The target is a DUF3225 domain-containing protein from an unclassified Pantoea.

Target sequence: MIMNDPKTVREITDIVKAYDKALIENDLDAINAFFLNSEEIVRYGPNENLYGAKAIAAFRAARPAGPKPRSVTAIHVIVTGKDHAIAHTEFFTPDSDKCGRQTQCWSRFPDGWKIIGAHVSYIS

Starting nanobody, numbered sequentially: QVQLQESGGGLVQPGGSLRLSCAASGSTSNIVRMGWYRQAPGKQRELVAAIVDDVITYYADSVKGRFTISRDNAKNTVYLQMNSLKPEDTAVYYCTARKADDLEPYWGQGTQVTVSS

This is the structural model for those sequences.
């Protein structure tokens, strides 16, 4: 099994940065497009469990102010083969002195890379 | 190692103003968040205001519109401008700083703010 192919690591790192940009801009169409359109995916947020792409999209649409602004301080990527990756993002928001962490599980599909699972938490 | 020194506290009448300052010294590279907490006697410490990347701010609802946080990166100094002070703002105010690569924040020793007629 190929591990951390440099081209693929760079590709995932760029996509994670594009995801963060879409969050900062509260671009709902762009954000939702990163997720696999499947009811089998799961996103655990700090205060919510979201089961399926419809629930994820509805959650974001129900937040008129959008997500809290944040500063990304680290991105850690591991790639297995050329079609699977995990990305970890560490971040800070002004309303907490705790480090935020976001894990995204990415898989390559014919129409591009998609998030198939995600988890966001803060250090307790 | 980061050392934080607060200044600008004191006694003020209701409706008055104070400006707190907190200077960071030591290994101050990569400070990503600075902020102010306060603790009144018998109360839990609470977040008052914070700033990330010099532009992203937070204010507690109880101080929003009255307090303004700002940061001077050239001096590694954070300020809290406190206007329209009320007796319930009486507390010890603590400066805090967070480096991106550290698990725990740094804290100052605190400065007393007393709002009393």
């Amino acid at each position: 099994m190929i591990m951390n192919d440099p081209k693929t690591v760079r590709e995932i790192t760029d996509i994670v940065k594009a995801y963060d940009k879409a969050l900062i801009e509260n671009d709902l169409d762009a954000i939702n497009a990163f997720f696999l359109n499947s009811e089998e995916i799961v996103r655990y947020g700090p205060n919510e469990n979201l089961y399926g792409a419809k629930a994820i999209a509805a959650f974001r649409a129900a937040r008129p102010a959008g997500p809290k602004p944040r500063s990304v301080t680290a991105i850690h990527v591991i790639v297995t083969g050329k079609d699977h990756a995990i990305a970890h993002t560490e971040f800070f928001t002004p309303d907490s002195d705790k480090c935020g962490r976001q894990t995204q599980c990415w898989s390559r599909f014919p129409d591009g890379w998609k998030i198939i699972g995600a988890h966001v938490s803060y250090i307790s | 190692q980061v050392q934080l020194q607060e200044s600008g506290g004191g006694l003020v009448q209701p409706g008055g103003s104070l400006r707190l300052s907190c200077a960071a010294s030591g290994s101050t590279s990569n400070i990503v968040r600075m902020g102010w907490y306060r603790q009144a006697p018998g109360k839990q410490r609470e977040l008052v205001a914070a700033i990330v990347d010099d532009v992203i701010t937070y204010y507690a609802d109880s101080v929003k519109g009255r307090f303004t946080i700002s940061r001077d990166n050239a001096k590694n100094t954070v300020y809290l401008q406190m206007n329209s002070l009320k007796p319930e703002d009486t507390a010890v105010y603590y400066c805090t700083a967070r480096k991106a690569d550290d698990l725990e924040p740094y804290w100052g020793q605190g400065t007393q703010v007393t709002v009393s007629s």

All structures and binding effects here are computed, not measured.

Q: Is changing the binder's tyrosine 58 to aspartate, in CDR2, predicted to harm or help the complex?

A: It is predicted to harm it badly. Tyr58 rests against the target's loop residues Pro94 and Asp95, whereas the variant finds no reliable pose. Aspartate probably sacrifices ring packing while bringing negative charge near Asp95.

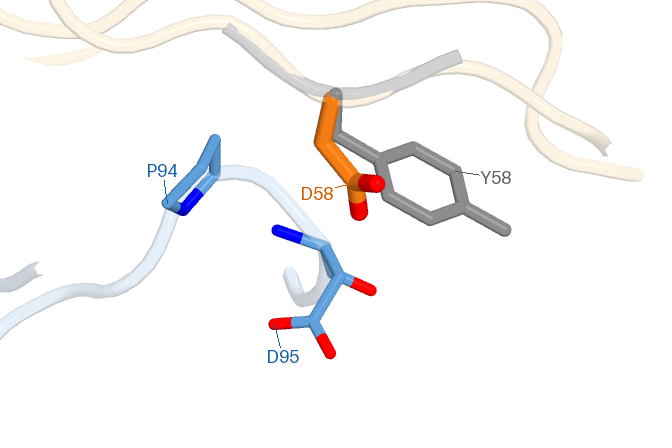
Tyrosine 58 to aspartate, overlaid on the earlier pose near target Pro94 and Asp95, with the old side chain gray, the new orange and target residues blue. Only one of the repeated predictions is pictured each time, with dashes for its possible hydrogen bonds; the text follows the consensus of the predictions, so the two can differ.

Q: Do valine 52 to leucine and isoleucine 56 to phenylalanine, both in CDR2, tighten or loosen the modelled complex?

A: They tighten it, and this variant becomes the incumbent, the best design so far. Val52 reached only the target's Pro94, while the longer Leu52 also meets Arg70, Ser71, Phe92 and Thr93. Phe56 keeps Ile56's contact with target Pro69 but loses Pro94. Fuller packing may explain the gain, though neither substitution is tested alone.

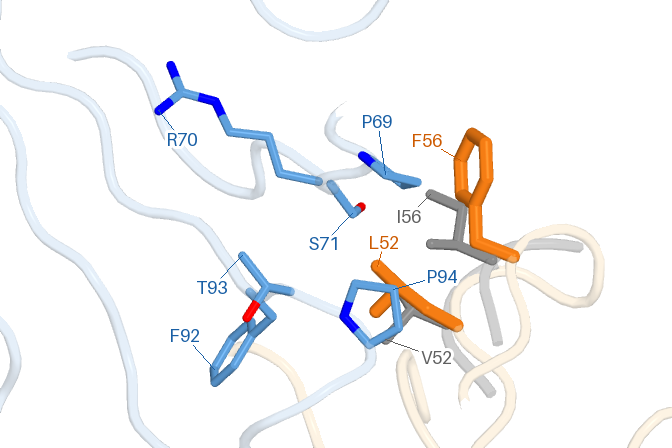
Valine 52 to leucine and isoleucine 56 to phenylalanine, with target Pro69, Arg70, Ser71 and Phe92 through Pro94.

Q: With tyrosine 58 to aspartate in this new incumbent, is the binder expected to attach better?

A: No, far less well. The binder has no dependable placement, so the new CDR2 residues apparently cannot replace the ring against target Pro94 and Asp95.

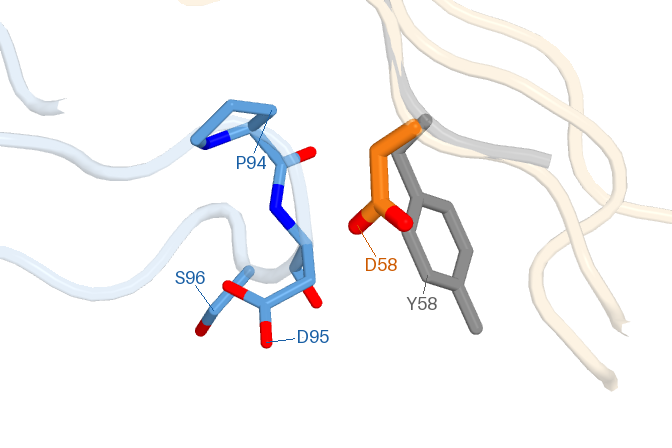
Tyrosine 58 to aspartate, overlaid on the earlier pose near target Pro94, Asp95 and Ser96.

Q: Is the binder's phenylalanine 56 to leucine harmful or helpful?

A: Harmful, in the prediction. Both side chains touch target Pro69, so the contacts do not explain the drop. A flat aromatic face may suit proline better than leucine's branched tip.

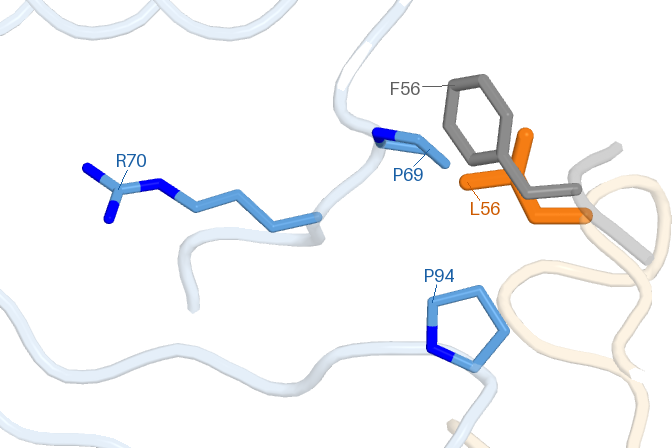
Phenylalanine 56 to leucine, with target Pro69, Arg70 and Pro94.

Q: Do leucine 52 to glutamine, aspartate 53 to leucine and threonine 57 to isoleucine tighten or loosen the modelled complex?

A: They loosen it greatly, and no convincing pose remains. Among these CDR2 substitutions, glutamine puts a polar group where Leu52 nestled against target Phe92 and Pro94, and leucine cannot reproduce Asp53's hydrogen bond to target Ser71. Thr57 only grazed Pro94. Their separate effects are unknown.

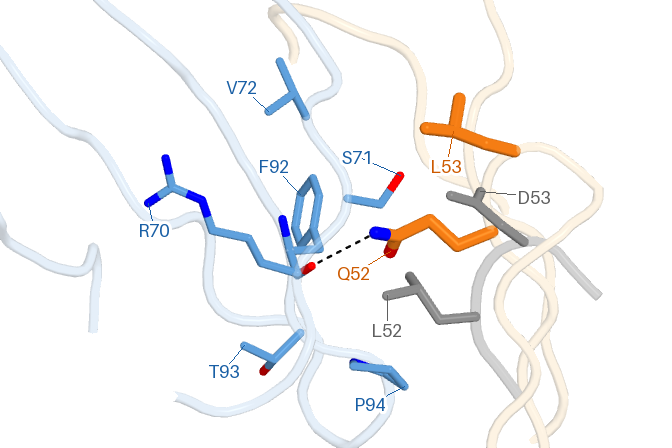
Leucine 52 to glutamine and aspartate 53 to leucine, with target Arg70 through Val72 and Phe92 through Pro94.

Q: Would you say whether, after tyrosine 58 to glutamine, the binder is predicted to attach better?

A: No, much less well, with no trustworthy pose. Glutamine is uncharged, so repulsion from target Asp95 cannot be the whole story here. Losing the ring against Pro94 is a likelier common cause.

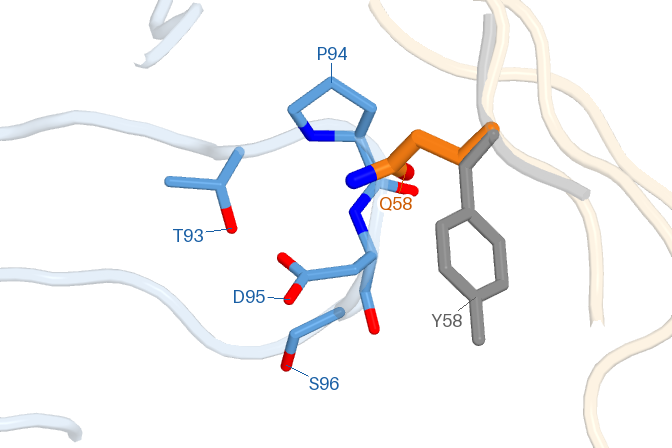
Tyrosine 58 to glutamine, overlaid on the earlier pose near target Thr93 through Ser96.

Q: Is arginine 98 to lysine, in the binder's CDR3, harmful or helpful?

A: It is computed to be helpful, and joins the incumbent. Arg98 lay against target Phe92 and hydrogen-bonded to Asp97's backbone. Lys98 gives up that bond but packs against both residues. The binder's Phe56 also gains contact with Pro94, and its Pro105 with Asp97. The slimmer side chain may let the surfaces settle together while keeping a positive charge.

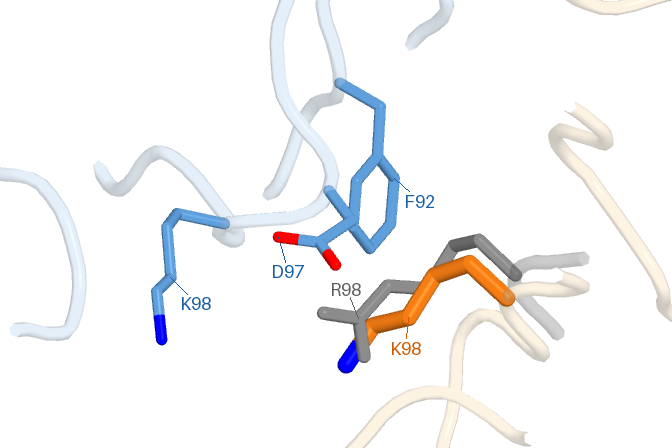
Binder arginine 98 to lysine, with the target's Phe92, Asp97 and Lys98.

Q: In the model, do serine 29 to phenylalanine, aspartate 54 to asparagine and tyrosine 58 to aspartate tighten or loosen the complex?

A: They loosen it sharply. Binder positions 29, in CDR1, and 54, in CDR2, have no persistent target contact before or after. Asp58 still touches target Pro94 and Asp95, but the binder's framework Leu47 loses Asp95. Touching the same residues seems not to replace a ring, although the substitutions are not separated here.

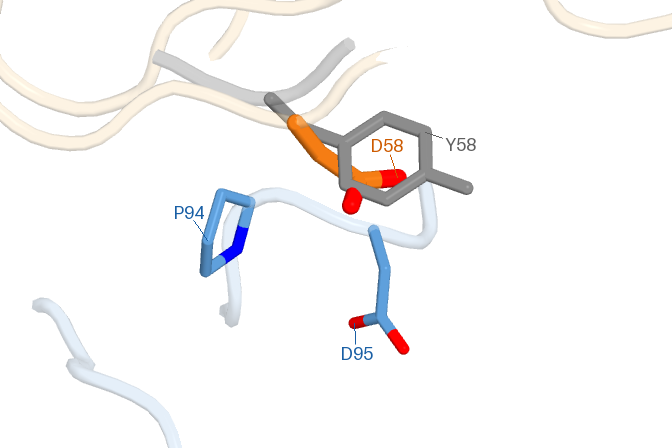
Tyrosine 58 to aspartate, with target Pro94 and Asp95.

Q: After threonine 28 to isoleucine, aspartate 54 to asparagine and tyrosine 58 to aspartate, is the binder expected to attach better?

A: No, less well. Binder positions 28, in CDR1, and 54 form no lasting target contacts, and Asp58 keeps tyrosine's partners. However, binder Leu47 loses target Asp95 and binder Arg33 loses its packing on Asp97, suggesting a poorer fit along that loop.

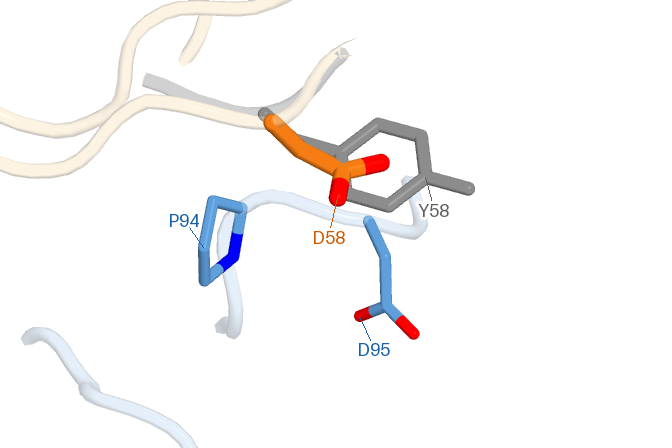
Tyrosine 58 to aspartate beside target Pro94 and Asp95.

Q: Is tyrosine 58 to aspartate, alone in the Lys98 incumbent, harmful or helpful?

A: Very harmful, as modelled. The binder finds no credible pose, so the CDR3 change does not appear to reduce its reliance on Tyr58 covering target Pro94 and Asp95.

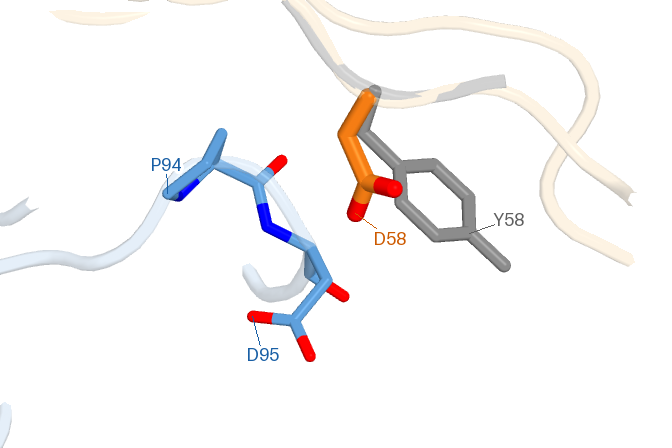
Tyrosine 58 to aspartate, overlaid on the earlier pose beside target Pro94 and Asp95.

Q: Do serine 29 to phenylalanine, aspartate 54 to asparagine and valine 55 to glycine tighten or loosen the computed complex?

A: They tighten it greatly, and all three enter the incumbent. Asn54 hydrogen-bonds to the backbone of target Arg70, where Asp54 had no stable contact. Binder Val32 gains target Thr73, while Phe56 loses Pro94. Neither binder position 29 nor 55 engages the target steadily, before or after. Flexible glycine may help CDR2 position Asn54, which lacked this bond in the variants carrying Val55 and Asp58, but no substitution can take sole credit.

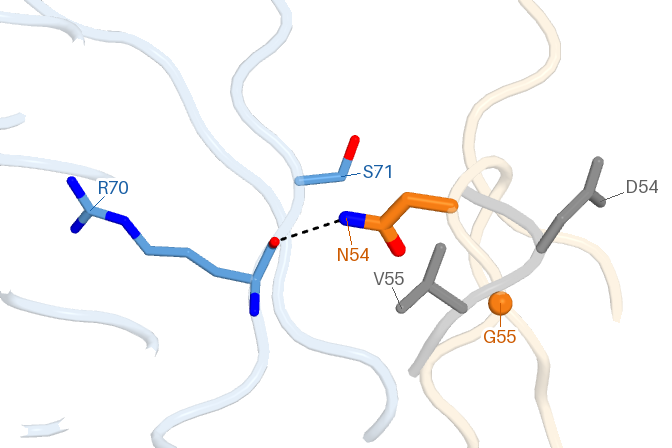
Aspartate 54 to asparagine and valine 55 to glycine near target Arg70 and Ser71, with the old binder overlaid on the new pose.

Q: With leucine 52 to phenylalanine, alanine 100 to arginine and leucine 103 to methionine, is the binder predicted to attach better?

A: No, far less well, and its placement becomes uncertain. Leu52 fitted between the target's Arg70–Ser71 and Phe92–Pro94 stretches. In CDR3, Ala100 sat against target Thr73, and Leu103 merely brushed Ile123. Extra bulk at 52 or 100 could crowd the interface.

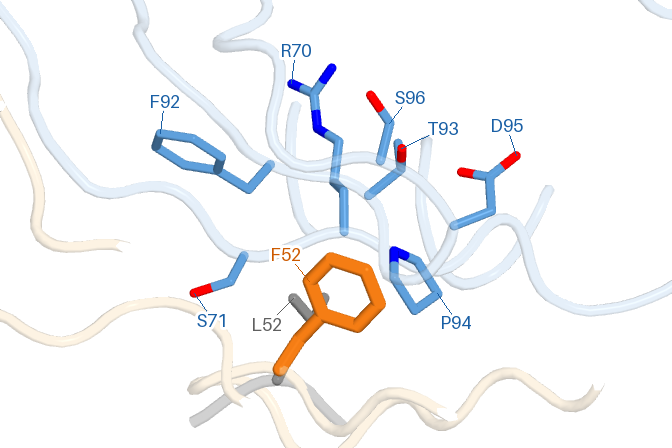
Leucine 52 to phenylalanine, overlaid on the earlier pose near target Arg70, Ser71 and Phe92 through Ser96.

Q: Is alanine 50 to leucine, in the binder's CDR2, harmful or helpful?

A: It is predicted to be severely harmful, leaving no reliable pose. Ala50 only skims target Pro94, but slight contact need not mean spare room. Leucine probably crowds that loop or neighbouring binder side chains.

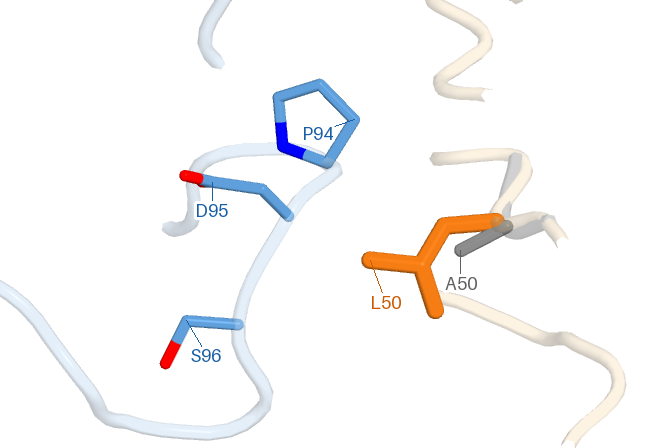
Alanine 50 to leucine, overlaid on the earlier pose near target Pro94, Asp95 and Ser96.

Q: Do asparagine 54 to tyrosine, phenylalanine 56 to isoleucine and threonine 96 to isoleucine tighten or loosen the modelled complex?

A: They loosen it considerably. Tyr54 forfeits the backbone bond to target Arg70 and hardly reaches Ser71. Ile56 keeps target Pro69 and adds Arg70 and Pro94, but loses the helix residue Ile24, which Phe56 touches in the incumbent. Binder position 96, in CDR3, grazes Asp97 either way. The lost bond and ring may outweigh the added packing.

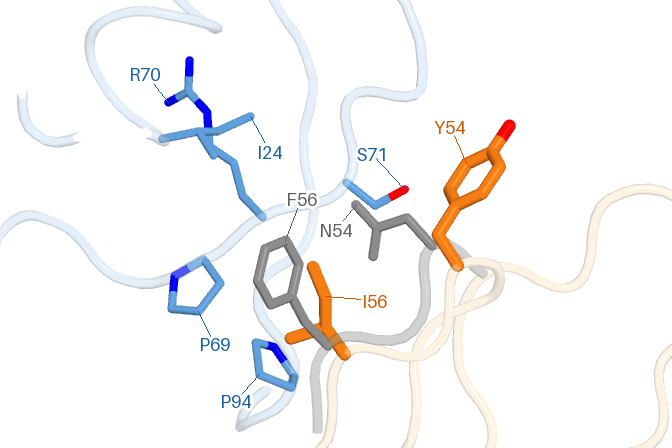
Phenylalanine 56 to isoleucine and asparagine 54 to tyrosine, with target Ile24, Pro69 through Ser71 and Pro94.

Q: After leucine 52 to tyrosine and tyrosine 58 to histidine, is the binder expected to attach better?

A: No, much less well, without a convincing pose. Tyrosine may overfill Leu52's space beside target Phe92, and histidine offers Pro94 and Asp95 a smaller, more polar ring. Either could be responsible.

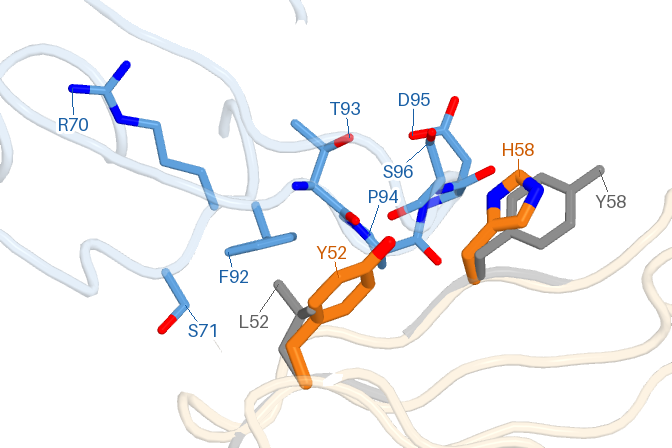
Leucine 52 to tyrosine and tyrosine 58 to histidine, overlaid on the earlier pose near target Arg70, Ser71 and Phe92 through Ser96.

The best design carries Phe29, Leu52, Asn54, Gly55, Phe56 and Lys98. It is predicted to bind far better than the start, with a confidently modelled interface.

Final sequence: QVQLQESGGGLVQPGGSLRLSCAASGSTFNIVRMGWYRQAPGKQRELVAAILDNGFTYYADSVKGRFTISRDNAKNTVYLQMNSLKPEDTAVYYCTAKKADDLEPYWGQGTQVTVSS

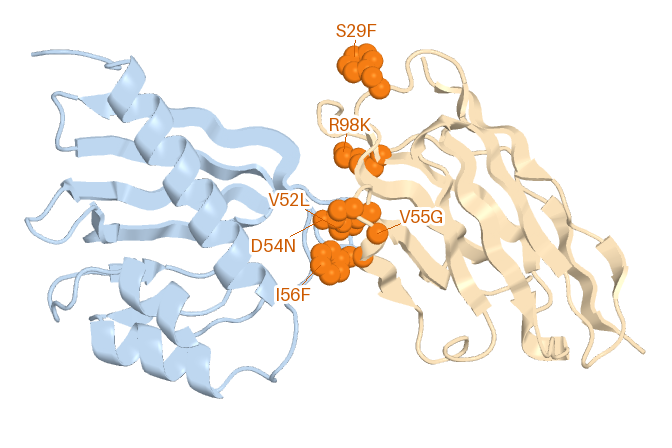
The final complex, with the target pale blue, the binder pale orange and side chains differing from the start as orange spheres.

The predictions favor a binder that wraps the target's Phe92–Asp97 stretch and its Pro69–Thr73 neighbour. CDR2 carries much of this: Tyr58's ring against Pro94 and Asp95, aliphatic Leu52 between the stretches, and aromatic Phe56 against Pro69 and Ile24. Polar Asp53 and Asn54 hydrogen-bond to Ser71 and Arg70's backbone, with flexible Gly55 alongside.

Elsewhere in the binder, lysine is preferred to arginine at 98, beside target Phe92. Arg33, never varied, bonds to the backbone of target Pro94 and Ser96 and forms a salt bridge with Asp97. Val32, Leu47, Ala100 and Pro105 add nonpolar packing.

The predictions argue most clearly against aspartate or glutamine at binder position 58, and leucine at 50 or 56. Polar or aromatic residues at 52, and bulky ones at 54 or 100, also look unfavorable, though these were tried only in combination.